The target was a site-specific integrase from Halobacteria, possibly just one domain of it.

Target sequence: MSLEPIDAESALELYLADKENELSEASLKGHKYRLGHFVRWCDEQEIENLNTLTGRQLHRYRLWRREDGDLNKVSEKTQMDTLRVFIRWLESIDGVEQDLSQKVLSPSITPDETSET

Starting minibinder: SEEARLETPARFFALMPGKEKQYIEESKEYEKLAEKSGGKEKEEYLRKAKRAKRKAQGAFETMLLAARLFA

Structure prediction before any mutation:
Amino acid sequence: MSLEPIDAESALELYLADKENELSEASLKGHKYRLGHFVRWCDEQEIENLNTLTGRQLHRYRLWRREDGDLNKVSEKTQMDTLRVFIRWLESIDGVEQDLSQKVLSPSITPDETSET
Amino acid sequence: SEEARLETPARFFALMPGKEKQYIEESKEYEKLAEKSGGKEKEEYLRKAKRAKRKAQGAFETMLLAARLFA
């Protein structure tokens, strides 16, 4: 029932270390790049302990990241899908509330939009 | 591979003490700036010092958590 206190920067480093043997080096670099934006946002928002992270804050991140990076829908989806994986991993170590990853929403992509990357 | 398994936590434990030390030093620098400041500027430096201390503590606490996860 008790959550494990953890900050975003430390969580990302532990995540990458834990996934080193499961993901290709290219995938790890991609995850590090995309999740680095989330770490930066947490710092800017002064979110110091992820235990209290909410679905509402994750929605604010999605909107912020879209503008921060001038992202198209494909890029936004990629970034939010990566974030969902990271949040699910945080659930597995009791770093965030259970089922929080289900509140990480991505834009819907049509087949035509995938060619716009 | 067995070599990959043995090194799964090694990168984290090699990196995080340096980050902890970095944040401790950062906190000390902000405390020094606060001592030479007043009013709103001093309050901002003290807030930054406290945040740096929390980041250092976070690095240390996460090393303890990682030790439990990979033990």
């Amino acid at each position: 029932m008790s959550l494990e206190p953890i900050d975003a920067e430390s969580a990302l480093e532990l995540y990458l270390a834990d996934k080193e043997n499961e993901l290709s080096e290219a995938s790890l670099k991609g995850h590090k790049y995309r999740l680095g934006h989330f770490v930066r946002w947490c710092d800017e928002q002064e979110i110091e302990n992820l235990n209290t992270l909410t679905g509402r804050q994750l929605h604010r991140y999605r909107l912020w990241r879209r503008e921060d990076g001038d992202l198209n829908k494909v890029s936004e989806k990629t970034q939010m899908d990566t974030l969902r994986v990271f949040i699910r991993w945080l659930e597995s170590i009791d770093g965030v509330e259970q089922d929080l990853s289900q509140k990480v929403l991505s834009p819907s992509i049509t087949p035509d939009e995938t060619s716009e990357t | 591979s067995e070599e990959a398994r043995l090194e799964t936590p090694a990168r984290f434990f090699a990196l995080m003490p340096g980050k902890e030390k970095q944040y401790i030093e950062e906190s000390k620098e902000y405390e020094k700036l606060a001592e030479k400041s007043g009013g709103k500027e001093k309050e901002e430096y003290l807030r930054k010092a406290k945040r740096a201390k929390r980041k250092a503590q976070g690095a240390f606490e996460t090393m303890l958590l990682a030790a439990r996860l990979f033990a």

Every structure and binding outcome described here came from prediction, and none was measured.

The first variant carried K40E, R51K and A59V, all in the binder's second helix. R51 had formed salt bridges with target D43 and E46 and a hydrogen bond to the D43 backbone. A59 had only grazed target D7 and S10, and K40 had no steady partner. Predicted affinity was higher, and this variant became the running best. K51 kept only the D43 salt bridge, V59 still grazed the same residues, and E40 stayed clear of the target, so the contacts did not explain the gain.

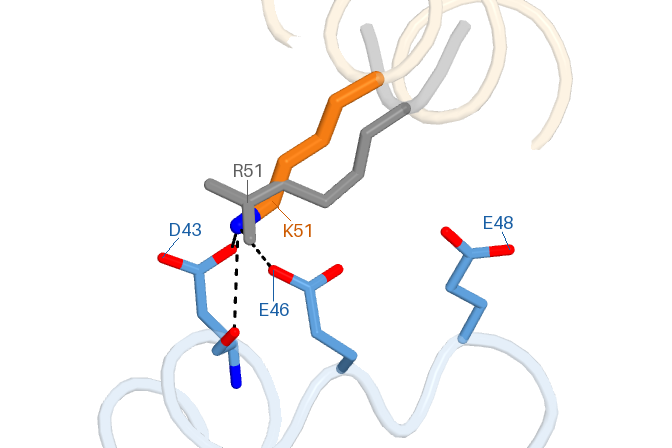
R51K beside target D43, E46 and E48, with the old side chain in gray, the new one in orange and the target's residues in blue. Here and below, any dashes link polar atoms that lie close in one sampled model; the text counts only contacts that most of the models share.

Next came A4L in the first helix, with R54I and L69A in the second. R54 had lain against target E48 and formed a salt bridge with it, L69 had packed against target I93, and A4 had no lasting contact. The mutations were expected to hurt badly, and none was kept. No reliable binding pose emerged. Losing a charge pair and shortening a hydrophobic side chain could each have contributed.

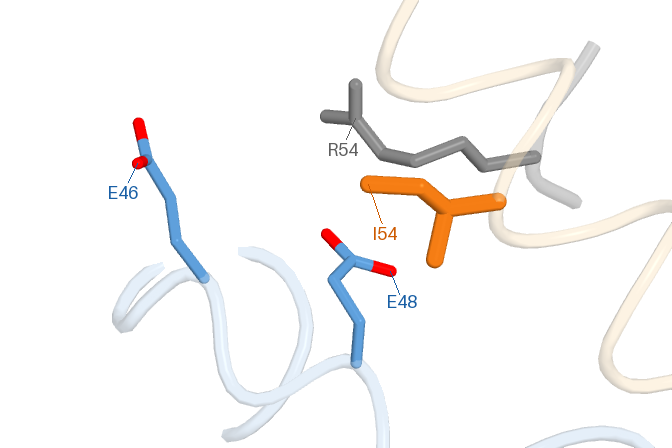
R54I with target E46 and E48.

R11Q, G58I and R68K were tried together. R11 had brushed target E20, G58 had lightly touched target D7 and S10, and R68 had formed a salt bridge with target E4. Predicted affinity fell below that of the running best. Q11 made no steady contact and K68 hardly reached E4, while I58 pressed against target I6, D7, E48 and N49. The pose shifted: binder T8, K51 and L69 gained contacts, but L15 and M16 left target E13, and Y23 lost its hydrogen bond to target E9. A branched side chain in place of glycine may have pushed the binder out of position.

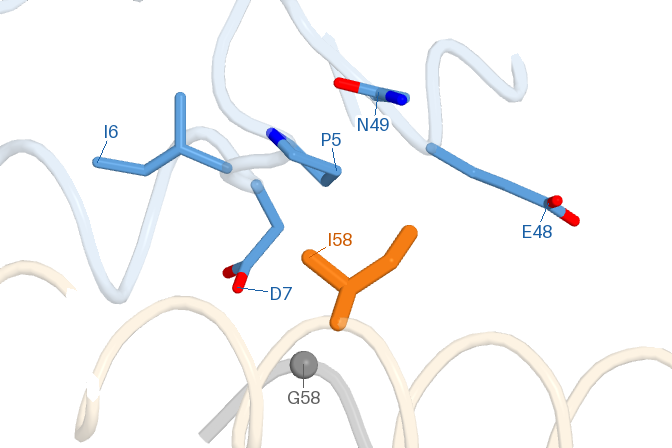
G58I among target P5, I6, D7, E48 and N49.

Another variant combined R11Y, K19I and K51R. K19, in the first helix, had rested on target E13 and formed salt bridges with both it and E9. K51 had paired with target D43, and R11 had just reached target E20. Predicted affinity dropped sharply, and the running best stood. The complex could not be modelled with confidence. K19I was a plausible cause, since isoleucine offers no charge to the glutamates that the lysine had bridged.

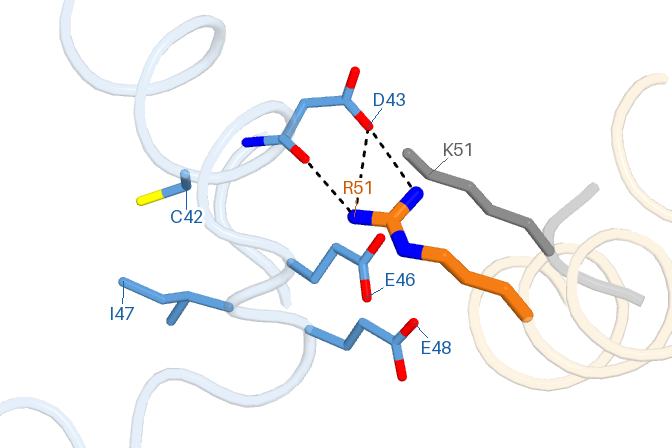
K51R near target C42, D43, E46, I47 and E48.

K51R appeared again, with Q57K and E61N. Of these second-helix residues, only K51 had held a steady contact, its salt bridge to target D43. Predicted affinity was essentially unchanged, and the variant was not adopted. R51 formed salt bridges with target D43 and E48, hydrogen-bonded to the D43 backbone and lay against E46, while K57 and N61 found no partner. Arginine's broad charged group can engage several acidic residues at once, but here that brought no net gain.

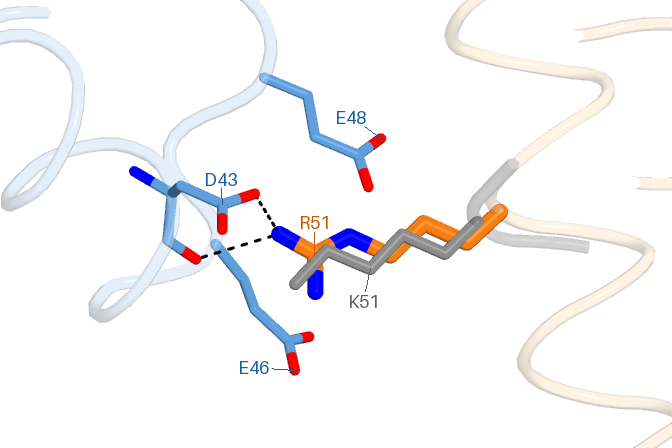
K51R with target D43, E46 and E48.

The following variant introduced T8I, R11M and L69M. T8, in the first helix, had no consistent contact, R11 had skimmed target E20, and L69 had sat against target I93. This combination was expected to hurt and was set aside. I8 packed against target A17, E20 and N21, and M69 reached target L14 as well as I93. However, M11 touched nothing steadily, and binder L15 lost target E13. The added packing may not have made up for that loss or for the removal of a positive charge near E20.

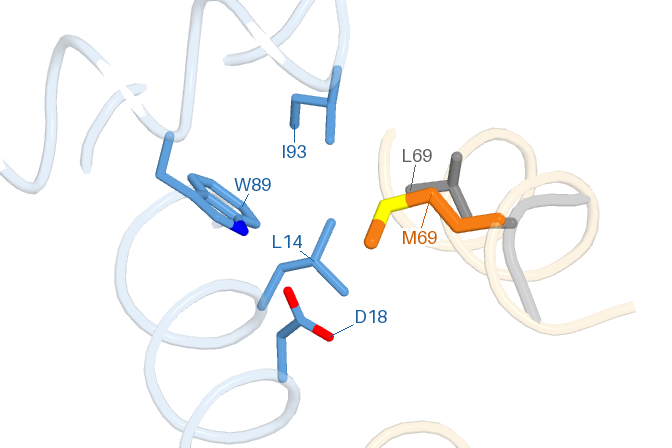
L69M near target L14, D18, W89 and I93.

R54H, K55P and A66S all lay in the second helix. R54 and K55 had formed salt bridges with target E48 and D43 respectively, and A66 had packed against target L14. Predicted affinity was far lower, so the running best remained. The model found no dependable pose. Histidine is mostly uncharged at neutral pH and proline tends to break helices, so the mutations may have cost both the charge pairs and the structure supporting them.

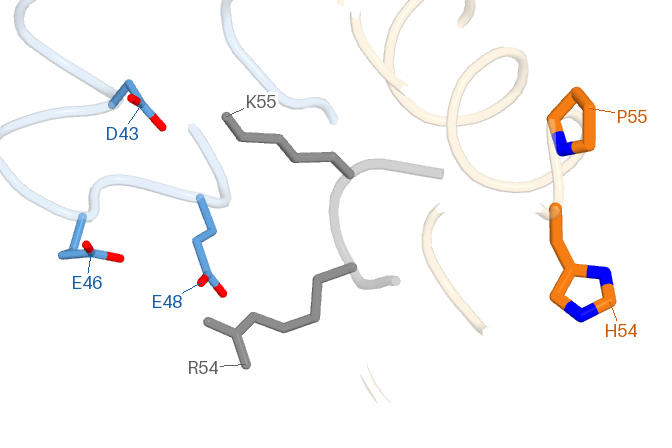
R54H and K55P near target D43, E46 and E48, with the variant laid onto the earlier design's pose.

Then R11N, K51R and K55E were combined. K51 and K55 had both paired with target D43, while R11 had made glancing contact with target E20. The set was expected to hurt severely and was dropped. Its placement on the target was uncertain. Since K51R had been tolerated in another variant, suspicion fell more on K55E, which put a negative charge where a lysine had met an aspartate, though R11N could not be excluded.

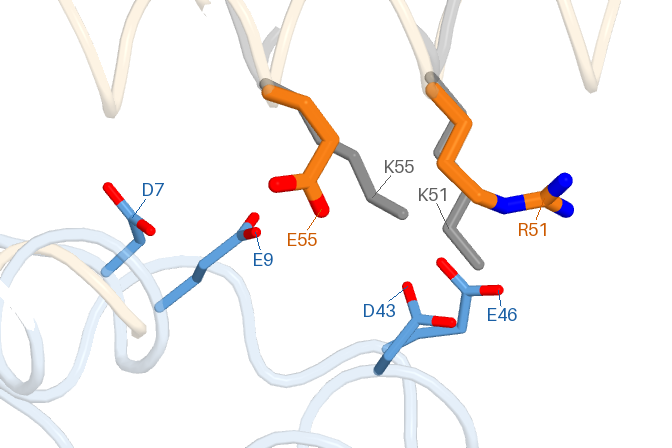
K51R and K55E near target D7, E9, D43 and E46, with the variant superimposed on the earlier design's pose.

A4M, R11K and R68I followed. A4 had no steady partner, R11 had only brushed target E20, and R68 had formed a salt bridge with target E4. The variant's predicted affinity was lower, leaving the running best in place. K11 gained a salt bridge with E20, but neither M4 nor I68 engaged the target. Removing the positive charge near E4 may have outweighed the new pairing.

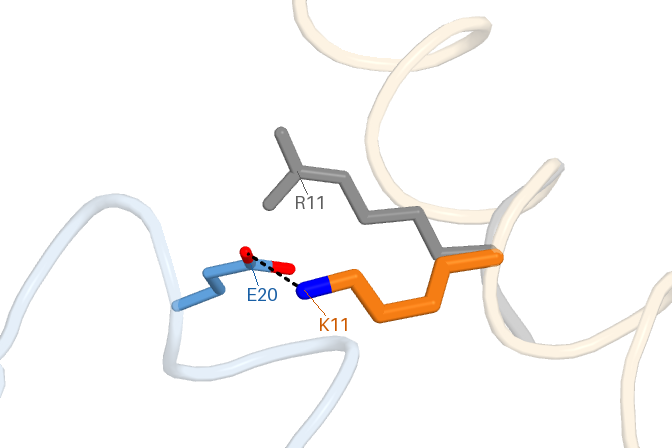
R11K beside target E20.

The next variant paired the first-helix mutations T8V and P17S with K51R. Neither T8 nor P17 had touched the target consistently, and K51 had paired with target D43. Predicted affinity rose greatly, making this the new running best. V8 packed against target A17 and E20, and R51 again engaged target D43, E46 and E48. S17 made no steady contact, and binder F70 lost target D18. As K51R had brought no net gain earlier, the first-helix mutations were the likelier contributors. Valine supplied a small nonpolar surface, and replacing proline may have eased the local backbone geometry.

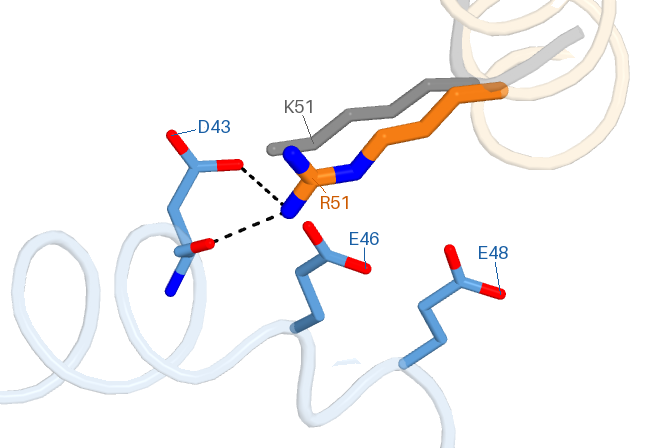
K51R alongside target D43, E46 and E48.

K19N, R51N and L69V were made on this new background. K19 had paired with target E9 and rested on E13, R51 had engaged target D43, E46 and E48, and L69 had packed against target I93. These mutations were expected to hurt a great deal and were not kept. N19 scarcely touched E9, N51 scarcely touched E48, and V69 lay against target L14 instead of I93. Binder A66 and F70 gained packing, while Y23 lost its packing against E9. Short, neutral asparagines probably could not replace long, positive side chains at these acidic sites.

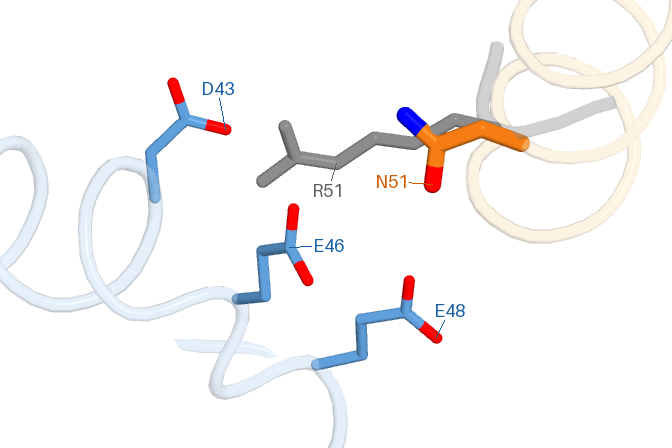
R51N with target D43, E46 and E48.

F12L, R54Y and A66Y involved both helices. F12 had covered target E13, L14 and A17, R54 had paired with target E48, and A66 had grazed target L14. Predicted affinity was much lower, and the running best held. No trustworthy complex was obtained. Leucine offers less surface than phenylalanine, while the tyrosines removed a charge at one site and may have crowded the other.

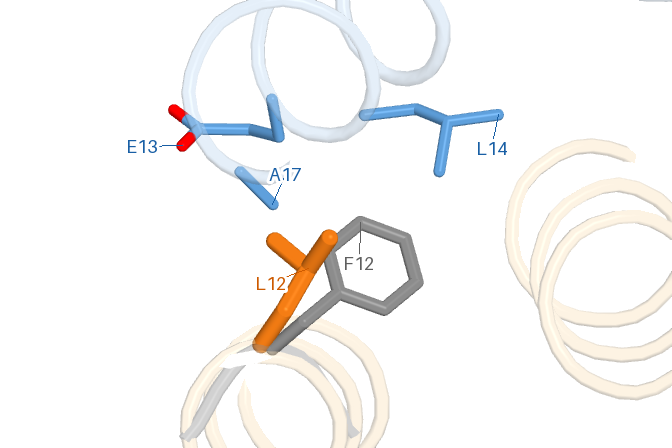
F12L near target E13, L14 and A17, with the variant placed on the earlier design's pose.

Tyrosine was then introduced through L15Y, M16Y and L69Y. In the first helix, L15 had packed against target E13 and M16 against S10 and E13. In the second, L69 had met target I93. The variant was expected to hurt heavily and was discarded. Its binding pose was unresolved. Bulky, rigid rings with polar tips may have fitted poorly where aliphatic side chains had lain against the target's helices.

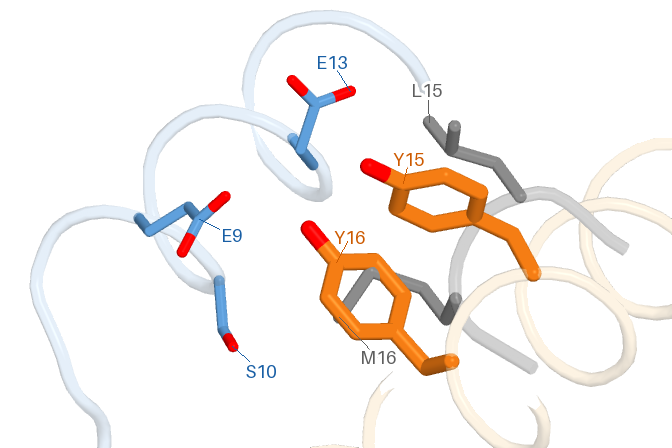
M16Y and L15Y near target E9, S10 and E13.

V8K, T62Q and F70L came next. V8 had packed against target A17 and E20, T62 against target I6 and S10, and F70 against target L14. Predicted affinity fell steeply, so nothing was carried forward. The binder could not be placed reliably. Longer polar side chains at 8 and 62, together with the loss of an aromatic ring at 70, may have spoiled the close fit.

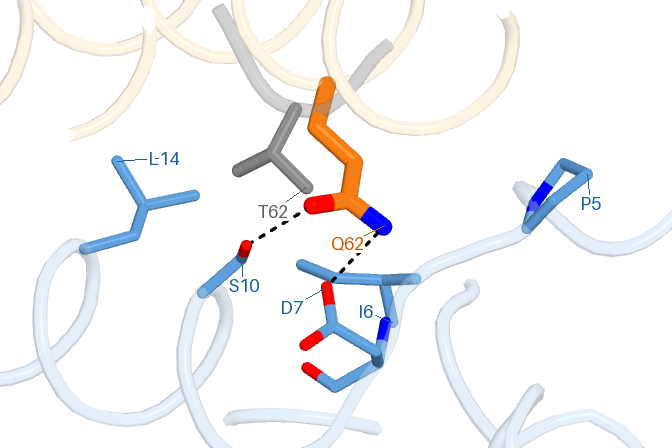
T62Q among target P5, I6, D7, S10 and L14.

A further variant carried K19E, Y23L and K55R. K19 had formed a salt bridge with target E9 and lain against E13, Y23 had packed against E9 and hydrogen-bonded to it, and K55 had paired with target D43. This set was expected to hurt greatly, and the running best was retained. E19 sat close to the like-charged E9, L23 lost contact, and R55 paired with E9 instead of D43. Binder R51 also lost its packing against target E46, though L69 gained target L14. Repulsion and the missing hydrogen bond at E9 were likely causes.

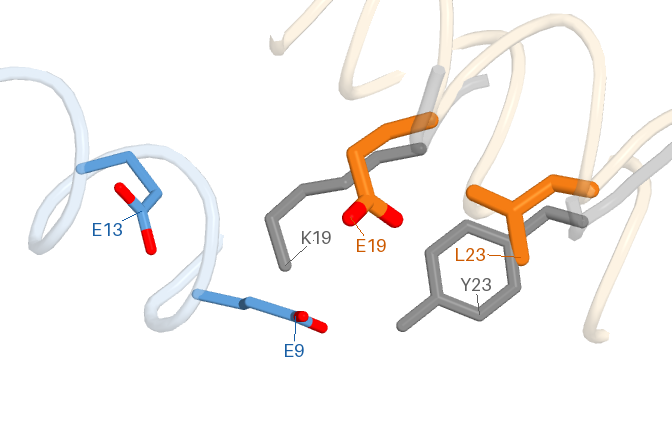
K19E and Y23L with target E9 and E13.

E40K, K42R and R68K were all second-helix mutations. Binder E40 and K42 had no steady contacts, whereas R68 had formed a salt bridge with target E4. Predicted affinity stayed about level, and the running best did not change. K40 and R42 remained free of the target, and K68 only brushed E4. That salt bridge therefore seemed dispensable here, at least with a positive charge still nearby.

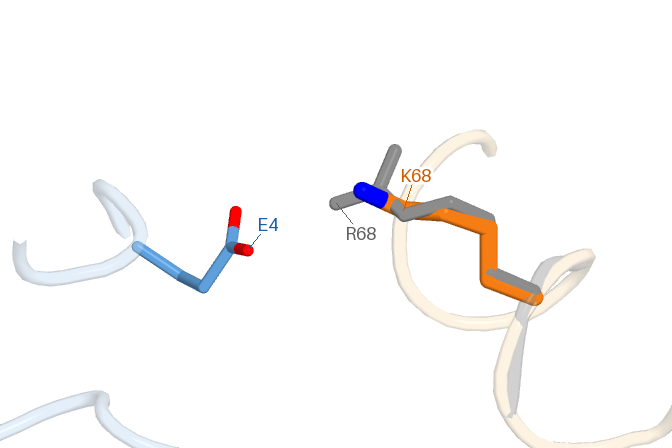
R68K beside target E4.

E2K and P9I in the first helix were combined with E61R in the second. Binder E2 and P9 had no regular contact, and E61 had lightly touched target P5. The mutations were expected to help, and the variant became the running best. R61 packed against P5, K2 and I9 made no steady contact, and binder R54 lost its packing against target E48. The new P5 contact, a more positive binder facing an acidic surface, or a steadier helix without proline could each have contributed.

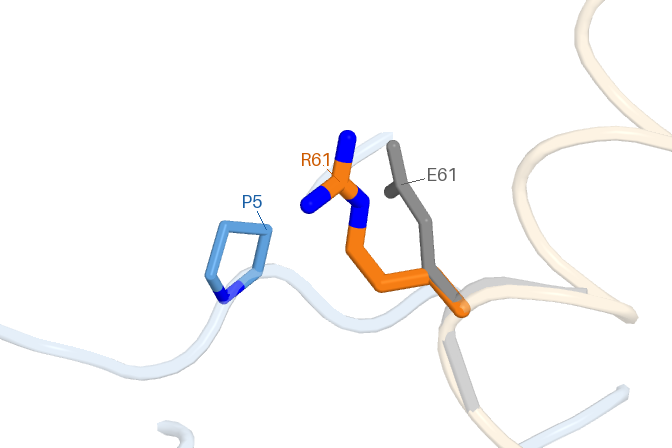
E61R beside target P5.

F12E, T62L and L65T were then tested. F12 had spanned target E13, L14 and A17, T62 had packed against target S10 and L14, and L65 had rested on target E4. Predicted affinity was far below that of the running best. Binder E12 still touched A17 but lay near the like-charged target E13. L62 met target I6 and S10, and T65 merely grazed target E4 and I93. The pose shifted, and binder L15 and M16 lost their packing against the target. Putting a carboxylate in place of a central aromatic ring probably disturbed this whole patch.

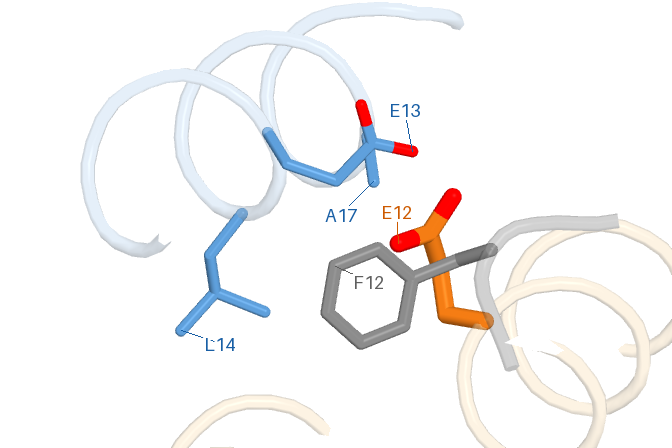
F12E with target E13, L14 and A17.

K19E was also combined with R51K and K55L. K19 had engaged target E9 and E13, R51 had reached target D43, E46 and E48, and K55 had paired with D43. The combination was expected to hurt badly and was not adopted. No convincing pose was found. Lysine at 51 had been tolerated before, so the reversed charge at 19 and the lost charge at 55 were the likelier causes.

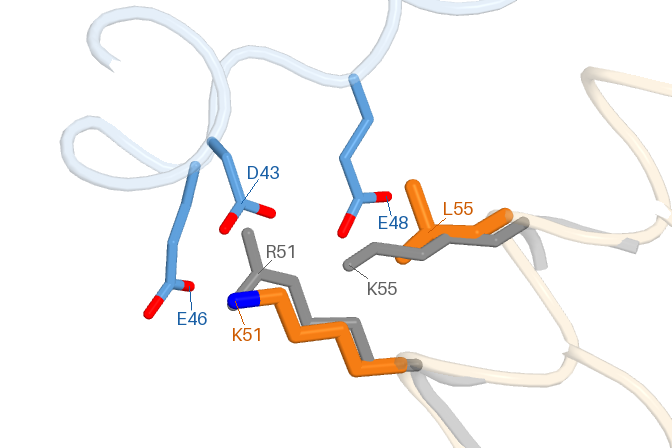
R51K and K55L near target D43, E46 and E48, with the variant overlaid on the earlier design's pose.

The best design overall was the variant that added E2K, P9I and E61R. It also carried T8V, P17S, K40E and A59V, with position 51 back to arginine. Its predicted affinity was far higher than that of the starting design, and its interface was modelled with confidence.

Final sequence: SKEARLEVIARFFALMSGKEKQYIEESKEYEKLAEKSGGEEKEEYLRKAKRAKRKAQGVFRTMLLAARLFA

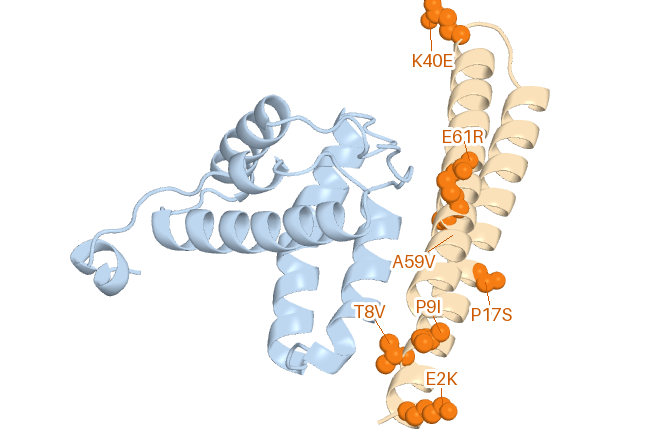
The whole final complex, with the target in pale blue, the binder in pale orange and the side chains that differ from the start as orange spheres.

Because mutations always came in groups, the preferences at individual positions remained inferences. Overall, the predictions favored a binder that met this acidic target with long, positive side chains around a closely packed patch. Binder K19 paired with target E9, supported by a hydrogen bond from Y23. Binder R51, R54 and K55 served target D43 and E48, with R47 reaching E46. Lysine was also tolerated at 51 and could stand in for arginine at 68, near target E4. At the edges, binder R11 paired with target E20, and R61 lay against target P5.

For packing, the predictions favored a small hydrophobic valine at binder position 8, against target A17 and E20, and phenylalanine at 12, across target E13, L14 and A17. They favored keeping L15 and M16 against target E13, compact T62 against S10 and L14, L65 against E4, and L69 and F70 against L14. The variants with the largest predicted gain and the last predicted gain each also removed a first-helix proline.

The predictions disfavored variants with acidic residues at binder positions 12, 19 or 55, a loss of positive charge at 19, 51, 54 or 55, or proline within the second helix. They also went against those that added bulk at 58, 62 or 66 or put tyrosines at 15, 16 and 69. Extra contacts alone did not ensure higher predicted affinity, particularly when the first helix lost its packing against target E13.